The binder covered a surface of a STAS domain-containing protein from Streptomyces where helices lie beside the edge of a sheet. Nonpolar side chains share this surface with glutamates, histidines and several arginines.

Target sequence: MTVRTHLHGDRAVLSPRGEIDCASVPLLDQALNGLPTVTSSVTLDIAEVTFMDSAGLHFVERLHAFGHRRRILARTRNWGSQPSRLREVARRP

Starting antibody Fv: VH: EVQLVQSGAEVKKPGSSVKVSCKASGGTFSIYSYSWVRQAPGQGLEWMGVIIPVFGKINYAQKFQGRVTITADESTSTAYMELSSLRSEDTAVYYCARGELLDMGADYWGQGTLVTVSS VL: NFMLTQPHSVSESPGKTVTISCTRSSGSIQFHFVQWYQQRPGSAPTTVIYENDERLSGVPDRFSGSIDSSSNSASLTISGLKTEDEADYYCQSGDYSLLLEVFGGGTKLTVL

The predicted pose of the binder on its target:
Amino acid sequence: MTVRTHLHGDRAVLSPRGEIDCASVPLLDQALNGLPTVTSSVTLDIAEVTFMDSAGLHFVERLHAFGHRRRILARTRNWGSQPSRLREVARRP
Amino acid sequence: EVQLVQSGAEVKKPGSSVKVSCKASGGTFSIYSYSWVRQAPGQGLEWMGVIIPVFGKINYAQKFQGRVTITADESTSTAYMELSSLRSEDTAVYYCARGELLDMGADYWGQGTLVTVSS
Amino acid sequence: NFMLTQPHSVSESPGKTVTISCTRSSGSIQFHFVQWYQQRPGSAPTTVIYENDERLSGVPDRFSGSIDSSSNSASLTISGLKTEDEADYYCQSGDYSLLLEVFGGGTKLTVL
Repeated sequence: MTVRTHLHGDRAVLSPRGEIDCASVPLLDQALNGLPTVTSSVTLDIAEVTFMDSAGLHFVERLHAFGHRRRILARTRNWGSQPSRLREVARRP
Repeated sequence: EVQLVQSGAEVKKPGSSVKVSCKASGGTFSIYSYSWVRQAPGQGLEWMGVIIPVFGKINYAQKFQGRVTITADESTSTAYMELSSLRSEDTAVYYCARGELLDMGADYWGQGTLVTVSS
Repeated sequence: NFMLTQPHSVSESPGKTVTISCTRSSGSIQFHFVQWYQQRPGSAPTTVIYENDERLSGVPDRFSGSIDSSSNSASLTISGLKTEDEADYYCQSGDYSLLLEVFGGGTKLTVL
């Protein structure tokens, strides 16, 4: 998995490509923690993500917590572009 | 493509219970939030509670605490709301609504279910 | 908890622009997403704006949402008003950490 960070003024977009799982989530955490302090919003764009498990979904929850702590908006986009892999994130009993 | 189809209208006696279903299609059921919102005749929208199936998180509006139960069945992609100890003021249209995982809001709404509570 | 306050009604002529306000009573509006819902008489609500300023697919670009942190408010702006825009409009905001959703009281838009 690779992560691209695009900065447009004070808006940041994290664009991971490949699989988001326990092994790759640290790359996302590193990208998130490396954002400039002037950042006013962060978007996780999952359009190029081919697989996401429960570790990936917990990262999305941490992205929200990061936004709350930093007083910025956090959001995730392009869930509908992940038809083949998101089924593995179904909640376990 | 996204649809939320609710169960049909019901007429209930005071003191009874009602359980409304909301079958979702389009996307992976468990990764969205499912909220229940009601609207009494001539009134505004009133939030009742939410379930987020993937995290097993549930919360209810204080007004309905103790009378409402919200559940989800992932195998049938169906959310449920049960309201007990019905009163005449519970007469309303009950809506389910789907939202993105962290938005705590709605992008798609069910058609609504009229519940009439009368003696 | 917080409240969202909307005007009870607004009216404007076809072709004009209207803005519907939504003021948050406590806590900062800018840290939680605001949605706008449209409800025509006899119909279920539909989402017009989500995540403060994003239009749901199929919503005309004459609908826009904005946040003003200094007044602690959100706004729905409808330009080029059409008679079909006559409806009730609700703002809504939530708090994921509390699993809470709060609705405004609604605004009746009349297009004269």

Binder residues are labelled VH or VL and numbered sequentially along each chain; residues without a chain label belong to the target. Every structure and every change in binding was computed rather than measured.

At the start, VH Ile31 lay against Trp79 and Leu86, VH Phe55 against Leu57 and Glu61, and VH Leu102 against Val60 and His64. VL Phe33 covered the strand from Leu73 to Arg75, while VL Glu51 and VL Glu54 paired with Arg75 and Arg77. Each trial modified the best design so far, called the parent sequence.

## Trial 1: VH 107

Following VH Asp107→Lys, the complex was predicted to be more stable. Neither side chain at this CDR-H3 position touched the target consistently, so the contacts did not explain the benefit of reversing the charge. The substitution was kept.

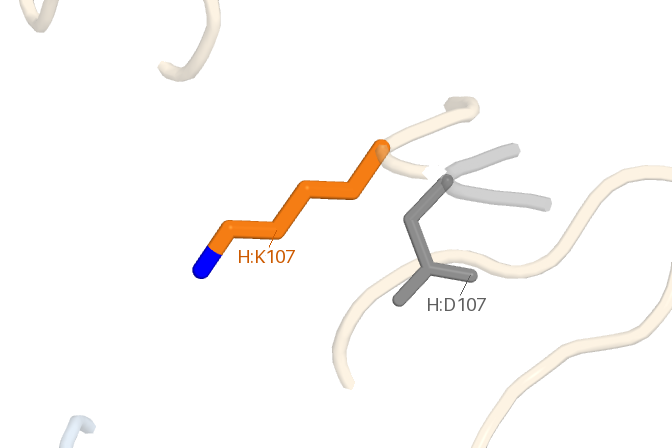
VH Asp107→Lys, with the old side chain gray and the new one orange; target residues, blue in close-ups, are too distant to appear here. The close-ups each come from a single predicted structure, whose polar contacts are dashed; only those that persist from model to model count as bonds in the text.

## Trial 2: VH 56 and 103

VH Gly56→Asp with VH Asp103→Asn produced tighter predicted binding than the parent sequence. The new CDR-H2 aspartate formed a salt bridge with Arg91, while VH 103 made no lasting contact in either form. VH Leu102 also gained Ala74 and Thr76, although VH Lys107 came near the like-charged Arg77. The ion pair and added packing may have helped, but neither substitution was tested alone. Both were kept.

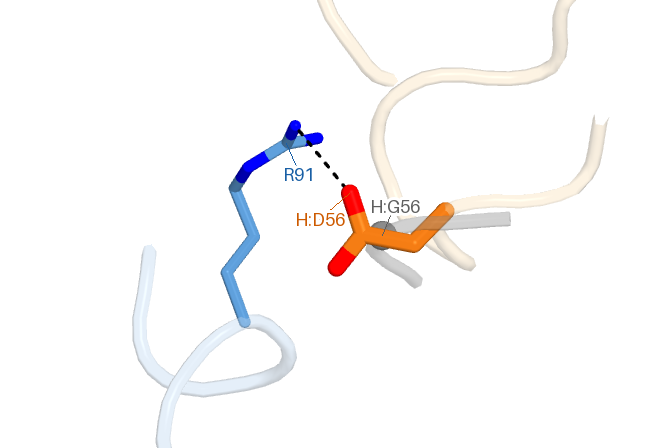
VH Gly56→Asp beside target Arg91.

## Trial 3: VH 102 and VL 31

For VH Leu102→Phe with VL Phe31→Asn, the computed verdict was an impaired binder. The CDR-H3 phenylalanine retained Val60 and His64 but exchanged Ala74 and Thr76 for Glu61 and Trp79. In CDR-L1, a hydrogen bond to Arg71 replaced aromatic packing. The binder shifted on the target, perhaps to accommodate the new ring, and the pair was dropped.

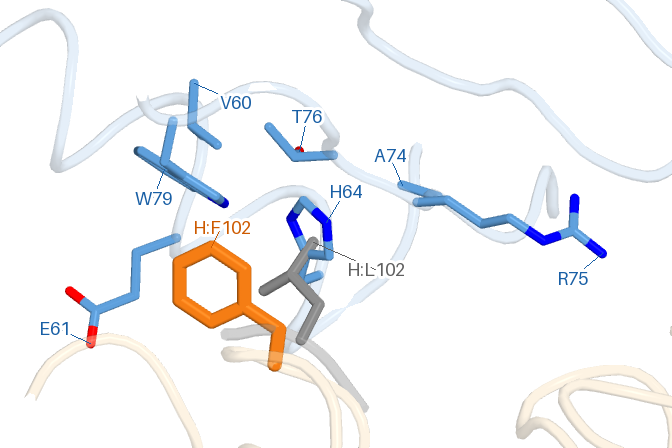
VH Leu102→Phe among target Val60, Glu61, His64, Ala74, Thr76 and Trp79.

## Trial 4: VL 30 and 31

After VL Gln30→Glu and VL Phe31→Tyr, the modelled complex was about equally stable. Glutamate only grazed Leu73, as glutamine had, and tyrosine preserved the ring contact with Arg71. The added charge and hydroxyl apparently found little use, and the parent sequence stood.

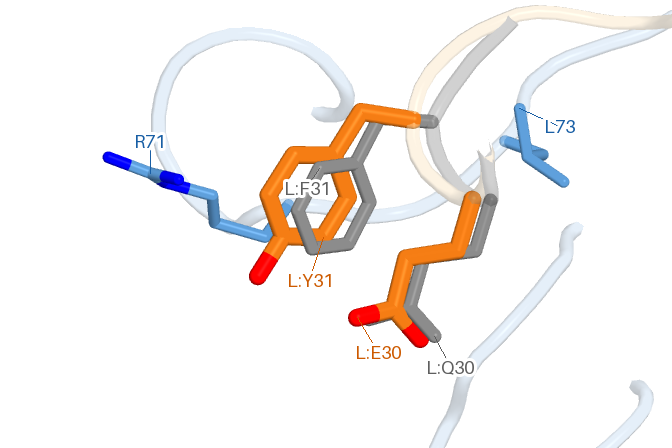
VL Phe31→Tyr and VL Gln30→Glu near target Arg71 and Leu73.

## Trial 5: VL 51

VL Glu51→Asn produced far looser predicted binding. The shorter, neutral amide in CDR-L2 still rested on Arg75 but lost the salt bridges to both Arg75 and Arg77. New interactions elsewhere, including a bridge from VL Glu54 to Arg75, did not compensate. This suggested that the arginine pair needed a carboxylate at this particular spot, and glutamate was retained.

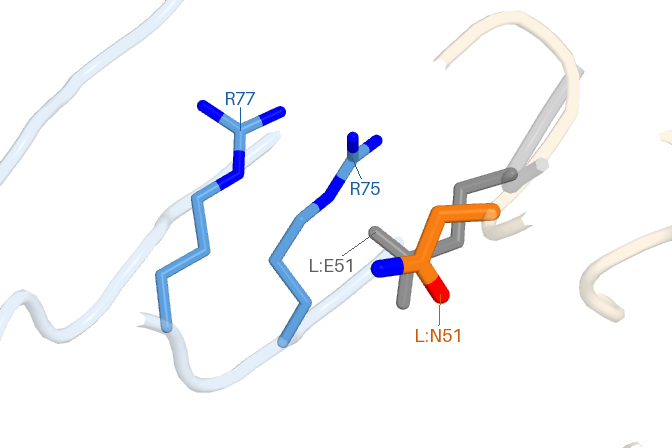
VL Glu51→Asn facing target Arg75 and Arg77.

## Trial 6: VH 31 and VL 96

The variant with VH Ile31→Trp and VL Tyr96→Asn was predicted to be a greatly impaired binder. Tryptophan lay against Leu57 and Arg87 instead of the nonpolar Trp79 and Leu86. In CDR-L3, asparagine gave up the tyrosine's packing on His64, and VH Leu102 also lost Val60 and Ala74. Either substitution could have disturbed the fit; neither was kept.

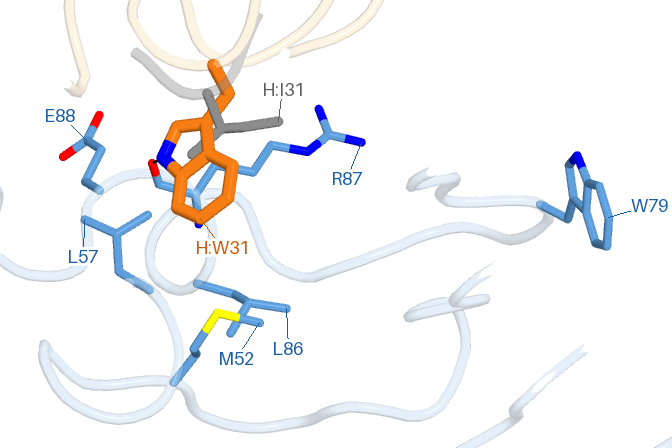
VH Ile31→Trp with target Leu57, Trp79, Leu86 and Arg87.

## Trial 7: VH 31 and 101

Following VH Ile31→Leu and VH Leu101→Trp, the computed complex was far less stable. VH Leu31 kept the isoleucine's partners, while VH Trp101 added Val60 and Glu61 to the existing Trp79 contact. However, VH Leu102 lost Ala74 and Thr76, and VH Val54 lost Leu57. The bulky indole may have displaced its neighbours, though its effect was not isolated. Both substitutions were discarded.

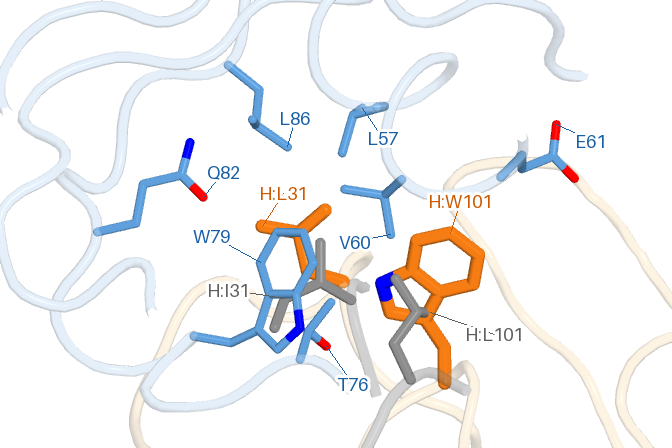
VH Leu101→Trp and VH Ile31→Leu near target Val60, Glu61, Trp79 and Leu86.

## Trial 8: VH 55 and 102

VH Phe55→Leu with VH Leu102→Thr gave far looser predicted binding. In the parent sequence, the phenylalanine covered Leu57 and Glu61, and the leucine spanned Val60, His64, Ala74 and Thr76. Smaller side chains might have underfilled both sites, but the variant could not be placed reliably on the target, leaving its contacts unknown. It was set aside.

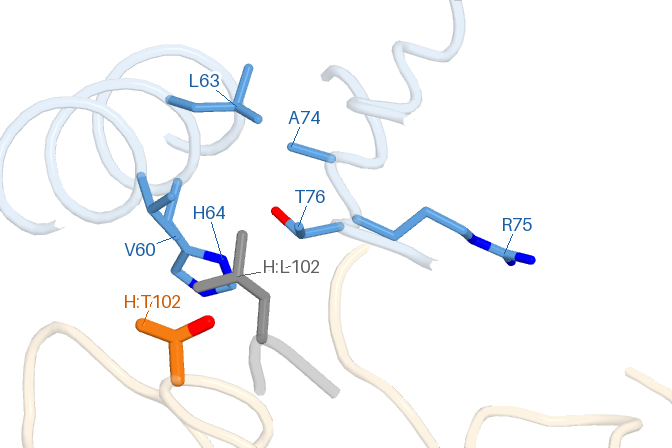
VH Leu102→Thr with target Val60, His64, Ala74 and Thr76.

## Trial 9: VH 30 and 32

For VH Ser30→Tyr with VH Tyr32→Phe, the predicted verdict was an improved binder. Where serine had made no lasting contact, tyrosine lay against Pro83 and Arg87 and hydrogen-bonded to their backbone. VH Phe32 kept the packing on Trp79 while losing a hydrogen bond to the Gly80 backbone, and VH Thr28 gained Pro83. Broader coverage of this helix by CDR-H1 probably outweighed the lost bond. Both substitutions entered the parent sequence.

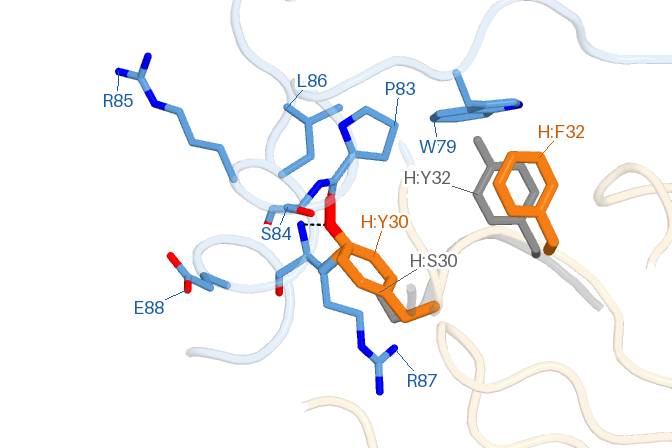
VH Ser30→Tyr and VH Tyr32→Phe beside target Trp79, Pro83 and Arg87.

## Trial 10: VH 55 and VL 97

After VH Phe55→Ile and VL Ser97→Ile, the complex was predicted to be much less stable. VH Ile55 lost Leu57 and scarcely reached Glu61, suggesting that a branched chain could not replace the flat ring. VL Ile97 made firmer contact with His68, but VH Leu102 lost three of its partners. Neither substitution was carried forward.

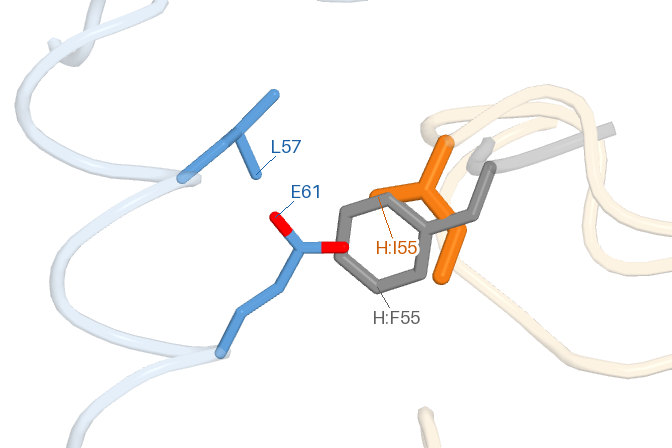
VH Phe55→Ile opposite target Leu57 and Glu61.

## Trial 11: VH 30 and VL 30

VH Tyr30→Val with VL Gln30→Phe produced looser computed binding. Valine still touched Arg87 but, being short and without a hydroxyl, lost Pro83 and both backbone hydrogen bonds. VL Phe30 traded a glancing contact with Leu73 for packing on Arg71, apparently too little in return. The parent sequence was retained.

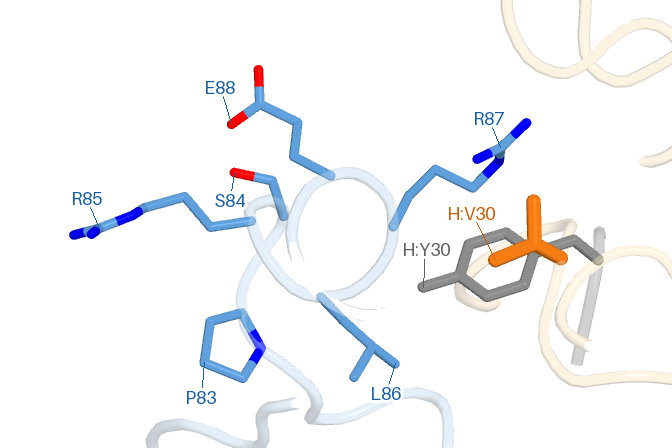
VH Tyr30→Val along the target helix from Pro83 to Glu88.

## Trial 12: VH 31 and 102

The variant with VH Ile31→Tyr and VH Leu102→Met was an impaired binder in the prediction. The new tyrosine kept Trp79 and Pro83, added Leu86, and hydrogen-bonded to the backbone of Pro83, Leu86 and Arg87. Yet VH Tyr30 lost its own bonds there, as if the two tyrosines competed. Methionine gained Glu61 but let go of Ala74 and Thr76. The pair was rejected.

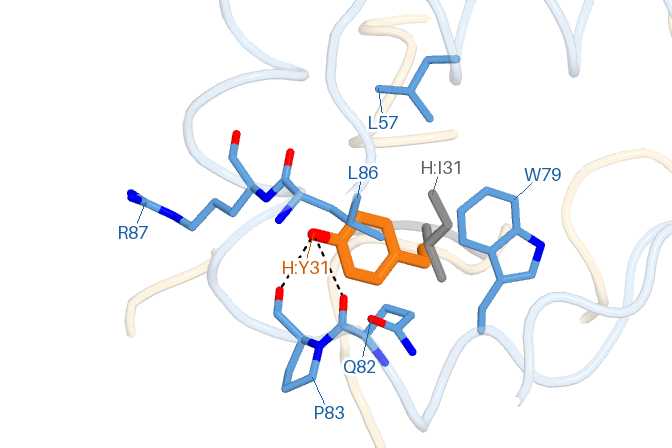
VH Ile31→Tyr among target Trp79, Pro83, Leu86 and Arg87.

## Trial 13: VH 102

Following VH Leu102→Trp, the modelled complex was far less stable. Tryptophan retained all of the leucine's partners and added Glu61 and Arg75, so lost contacts could not explain the result. The large, rigid indole may have fitted between helix and strand only with strain, or shielded charged groups from water. Leucine stayed.

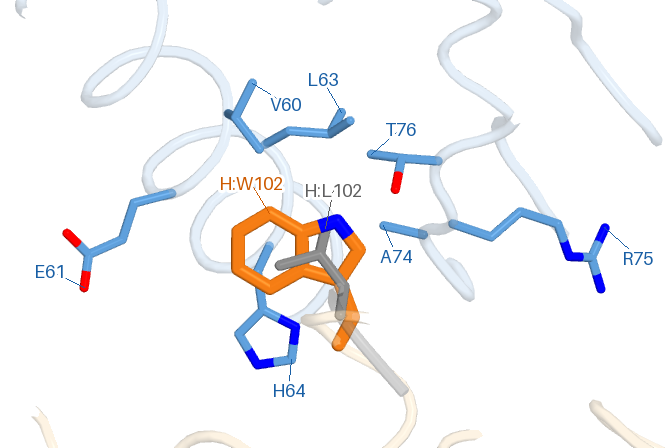
VH Leu102→Trp with target Val60, Glu61, His64, Ala74, Arg75 and Thr76.

## Trial 14: VH 55 and VL 51

VH Phe55→Trp with VL Glu51→Asp produced much looser predicted binding. Tryptophan kept Glu61 but lost Leu57. Aspartate, one methylene shorter than glutamate, bridged to Arg77 but no longer to Arg75, probably for lack of reach. VH Tyr30 also lost its backbone hydrogen bonds. The cost could not be divided between the substitutions, and both were dropped.

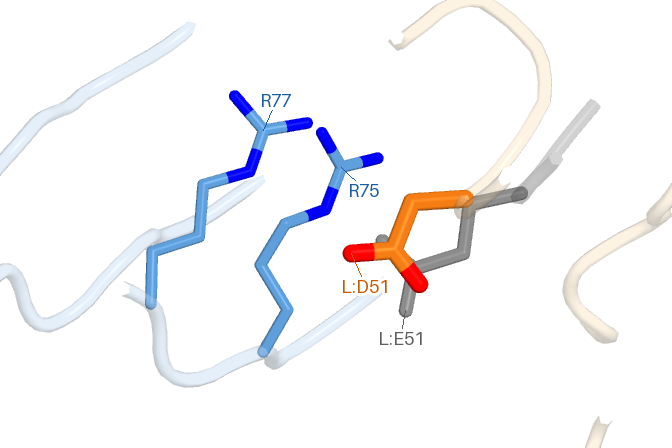
VL Glu51→Asp facing target Arg75 and Arg77.

## Trial 15: VH 30 and VL 33

For VH Tyr30→Ser with VL Phe33→Tyr, the computed verdict was an impaired binder. Serine surrendered the packing and hydrogen bonds at Pro83 and Arg87 and merely brushed Val89. VL Tyr33 covered Leu73, Ala74 and Arg75 as before, although VH Leu102 lost Ala74. Removal of the CDR-H1 tyrosine seemed the likelier cause. The parent sequence stood.

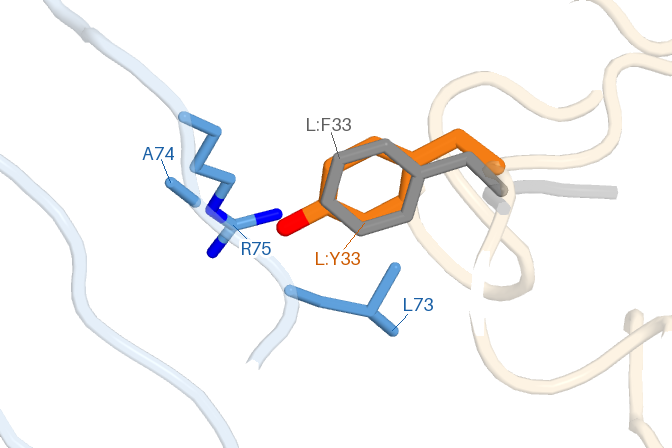
VL Phe33→Tyr over target Leu73, Ala74 and Arg75.

## Trial 16: VL 51 and 53

After VL Glu51→Asp and VL Asp53→Trp, the predicted complex was far less stable. VL Asp51 again bridged to only one arginine of the pair, this time Arg75. Tryptophan replaced a salt bridge to Arg11 with a marginal contact, and some VH contacts with Pro83 and Ala74 also lapsed. Poorer charge pairing by CDR-L2 was a plausible cause, and neither substitution was kept.

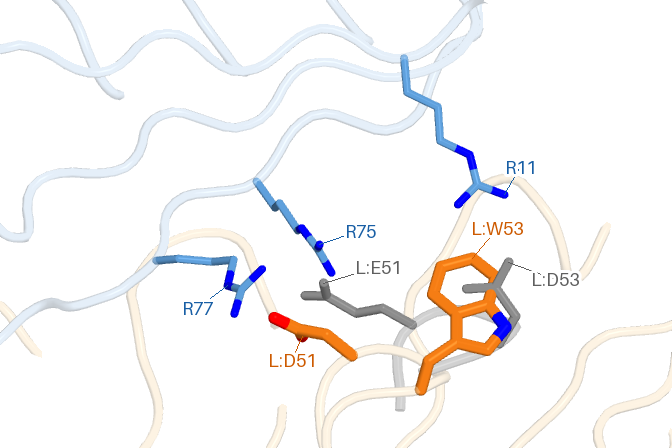
VL Glu51→Asp and VL Asp53→Trp with target Arg11, Arg75 and Arg77.

## Trial 17: VH 102

VH Leu102→Phe alone produced looser predicted binding than the parent sequence. As in trial 3, the ring left Ala74 and Thr76 for Glu61 and Trp79. VL gained some packing, but VH Phe32 lost Trp79 and VH Val54 lost Leu57. The ring appeared to suit this space less well than leucine, which was retained.

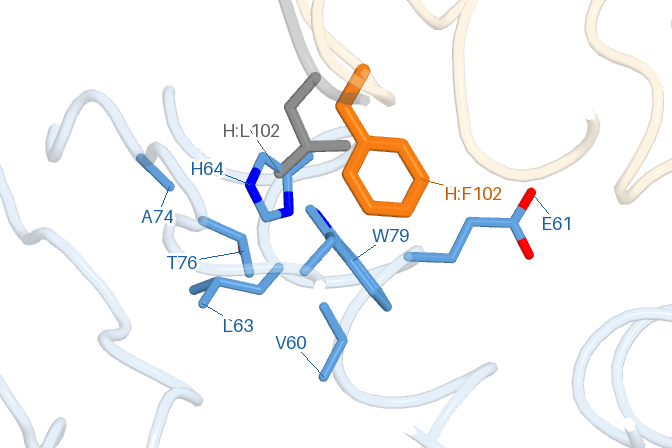
VH Leu102→Phe near target Val60, Glu61, His64, Ala74, Thr76 and Trp79.

## Trial 18: VH 31 and 102

The variant with VH Ile31→Trp and VH Leu102→Ser was predicted to be a greatly impaired binder. Tryptophan kept Trp79 and spread onto Leu57, Leu86 and Arg87, but left Pro83, while VH Tyr30 lost its backbone hydrogen bonds. Serine contacted only His64, where a new hydrogen bond probably could not repay the lost nonpolar packing. Both substitutions were discarded.

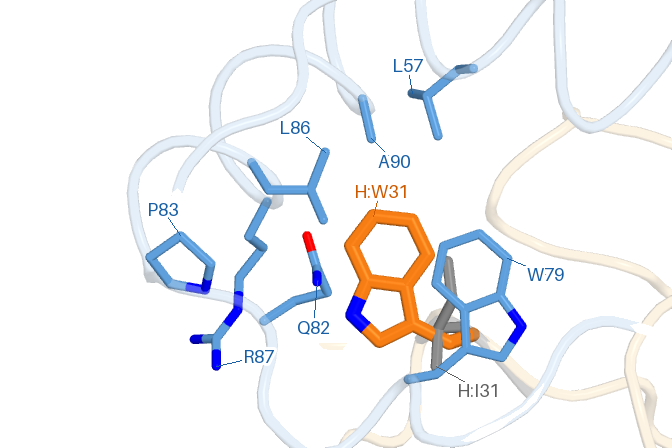
VH Ile31→Trp among target Leu57, Trp79, Pro83, Leu86 and Arg87.

## The resulting design

The best design came from trial 9 and was predicted to bind far better than the start. It carried five substitutions, all in VH: Ser30→Tyr, Tyr32→Phe, Gly56→Asp, Asp103→Asn and Asp107→Lys. Its interface was modelled with confidence.

Final sequence: VH: EVQLVQSGAEVKKPGSSVKVSCKASGGTFYIFSYSWVRQAPGQGLEWMGVIIPVFDKINYAQKFQGRVTITADESTSTAYMELSSLRSEDTAVYYCARGELLNMGAKYWGQGTLVTVSS VL: NFMLTQPHSVSESPGKTVTISCTRSSGSIQFHFVQWYQQRPGSAPTTVIYENDERLSGVPDRFSGSIDSSSNSASLTISGLKTEDEADYYCQSGDYSLLLEVFGGGTKLTVL

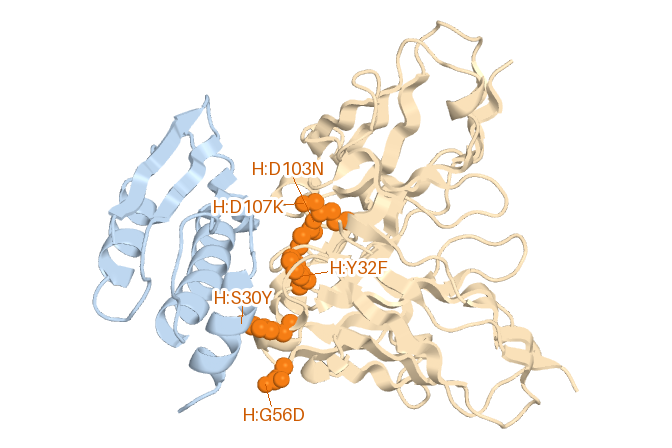
The whole final complex, with the target pale blue, the binder pale orange and side chains that differ from the start as orange spheres.

## What this target wants

The predictions favored a medium-sized, branched, nonpolar side chain at VH 102, where leucine linked Val60 and His64 on the helix to Ala74 and Thr76 on the strand. At VL 51 they favored glutamate, with the charge and length to engage both Arg75 and Arg77, flanked by the acidic VL Asp53 and VL Glu54.

Evidence from paired substitutions also favored tyrosine at VH 30, offering a ring and hydrogen bonds to Pro83 and Arg87, a compact isoleucine at VH 31 beside Trp79, and phenylalanine at VH 55 over Leu57 and Glu61. Aromatic rings at VH 32, VL 31, VL 33 and VL 96 completed the packing. Lysine was preferred to aspartate at VH 107 for reasons the contacts did not reveal.

The predictions argued against aromatic bulk at VH 102 and against neutralizing VL 51. Less directly, they disfavored small polar residues at VH 102, a shorter acid at VL 51, and large rings at VH 31 or VH 101. Enlarged side chains often touched more of the target while their neighbours lost contact, so fit across the whole interface appeared to matter more than the reach of any one residue.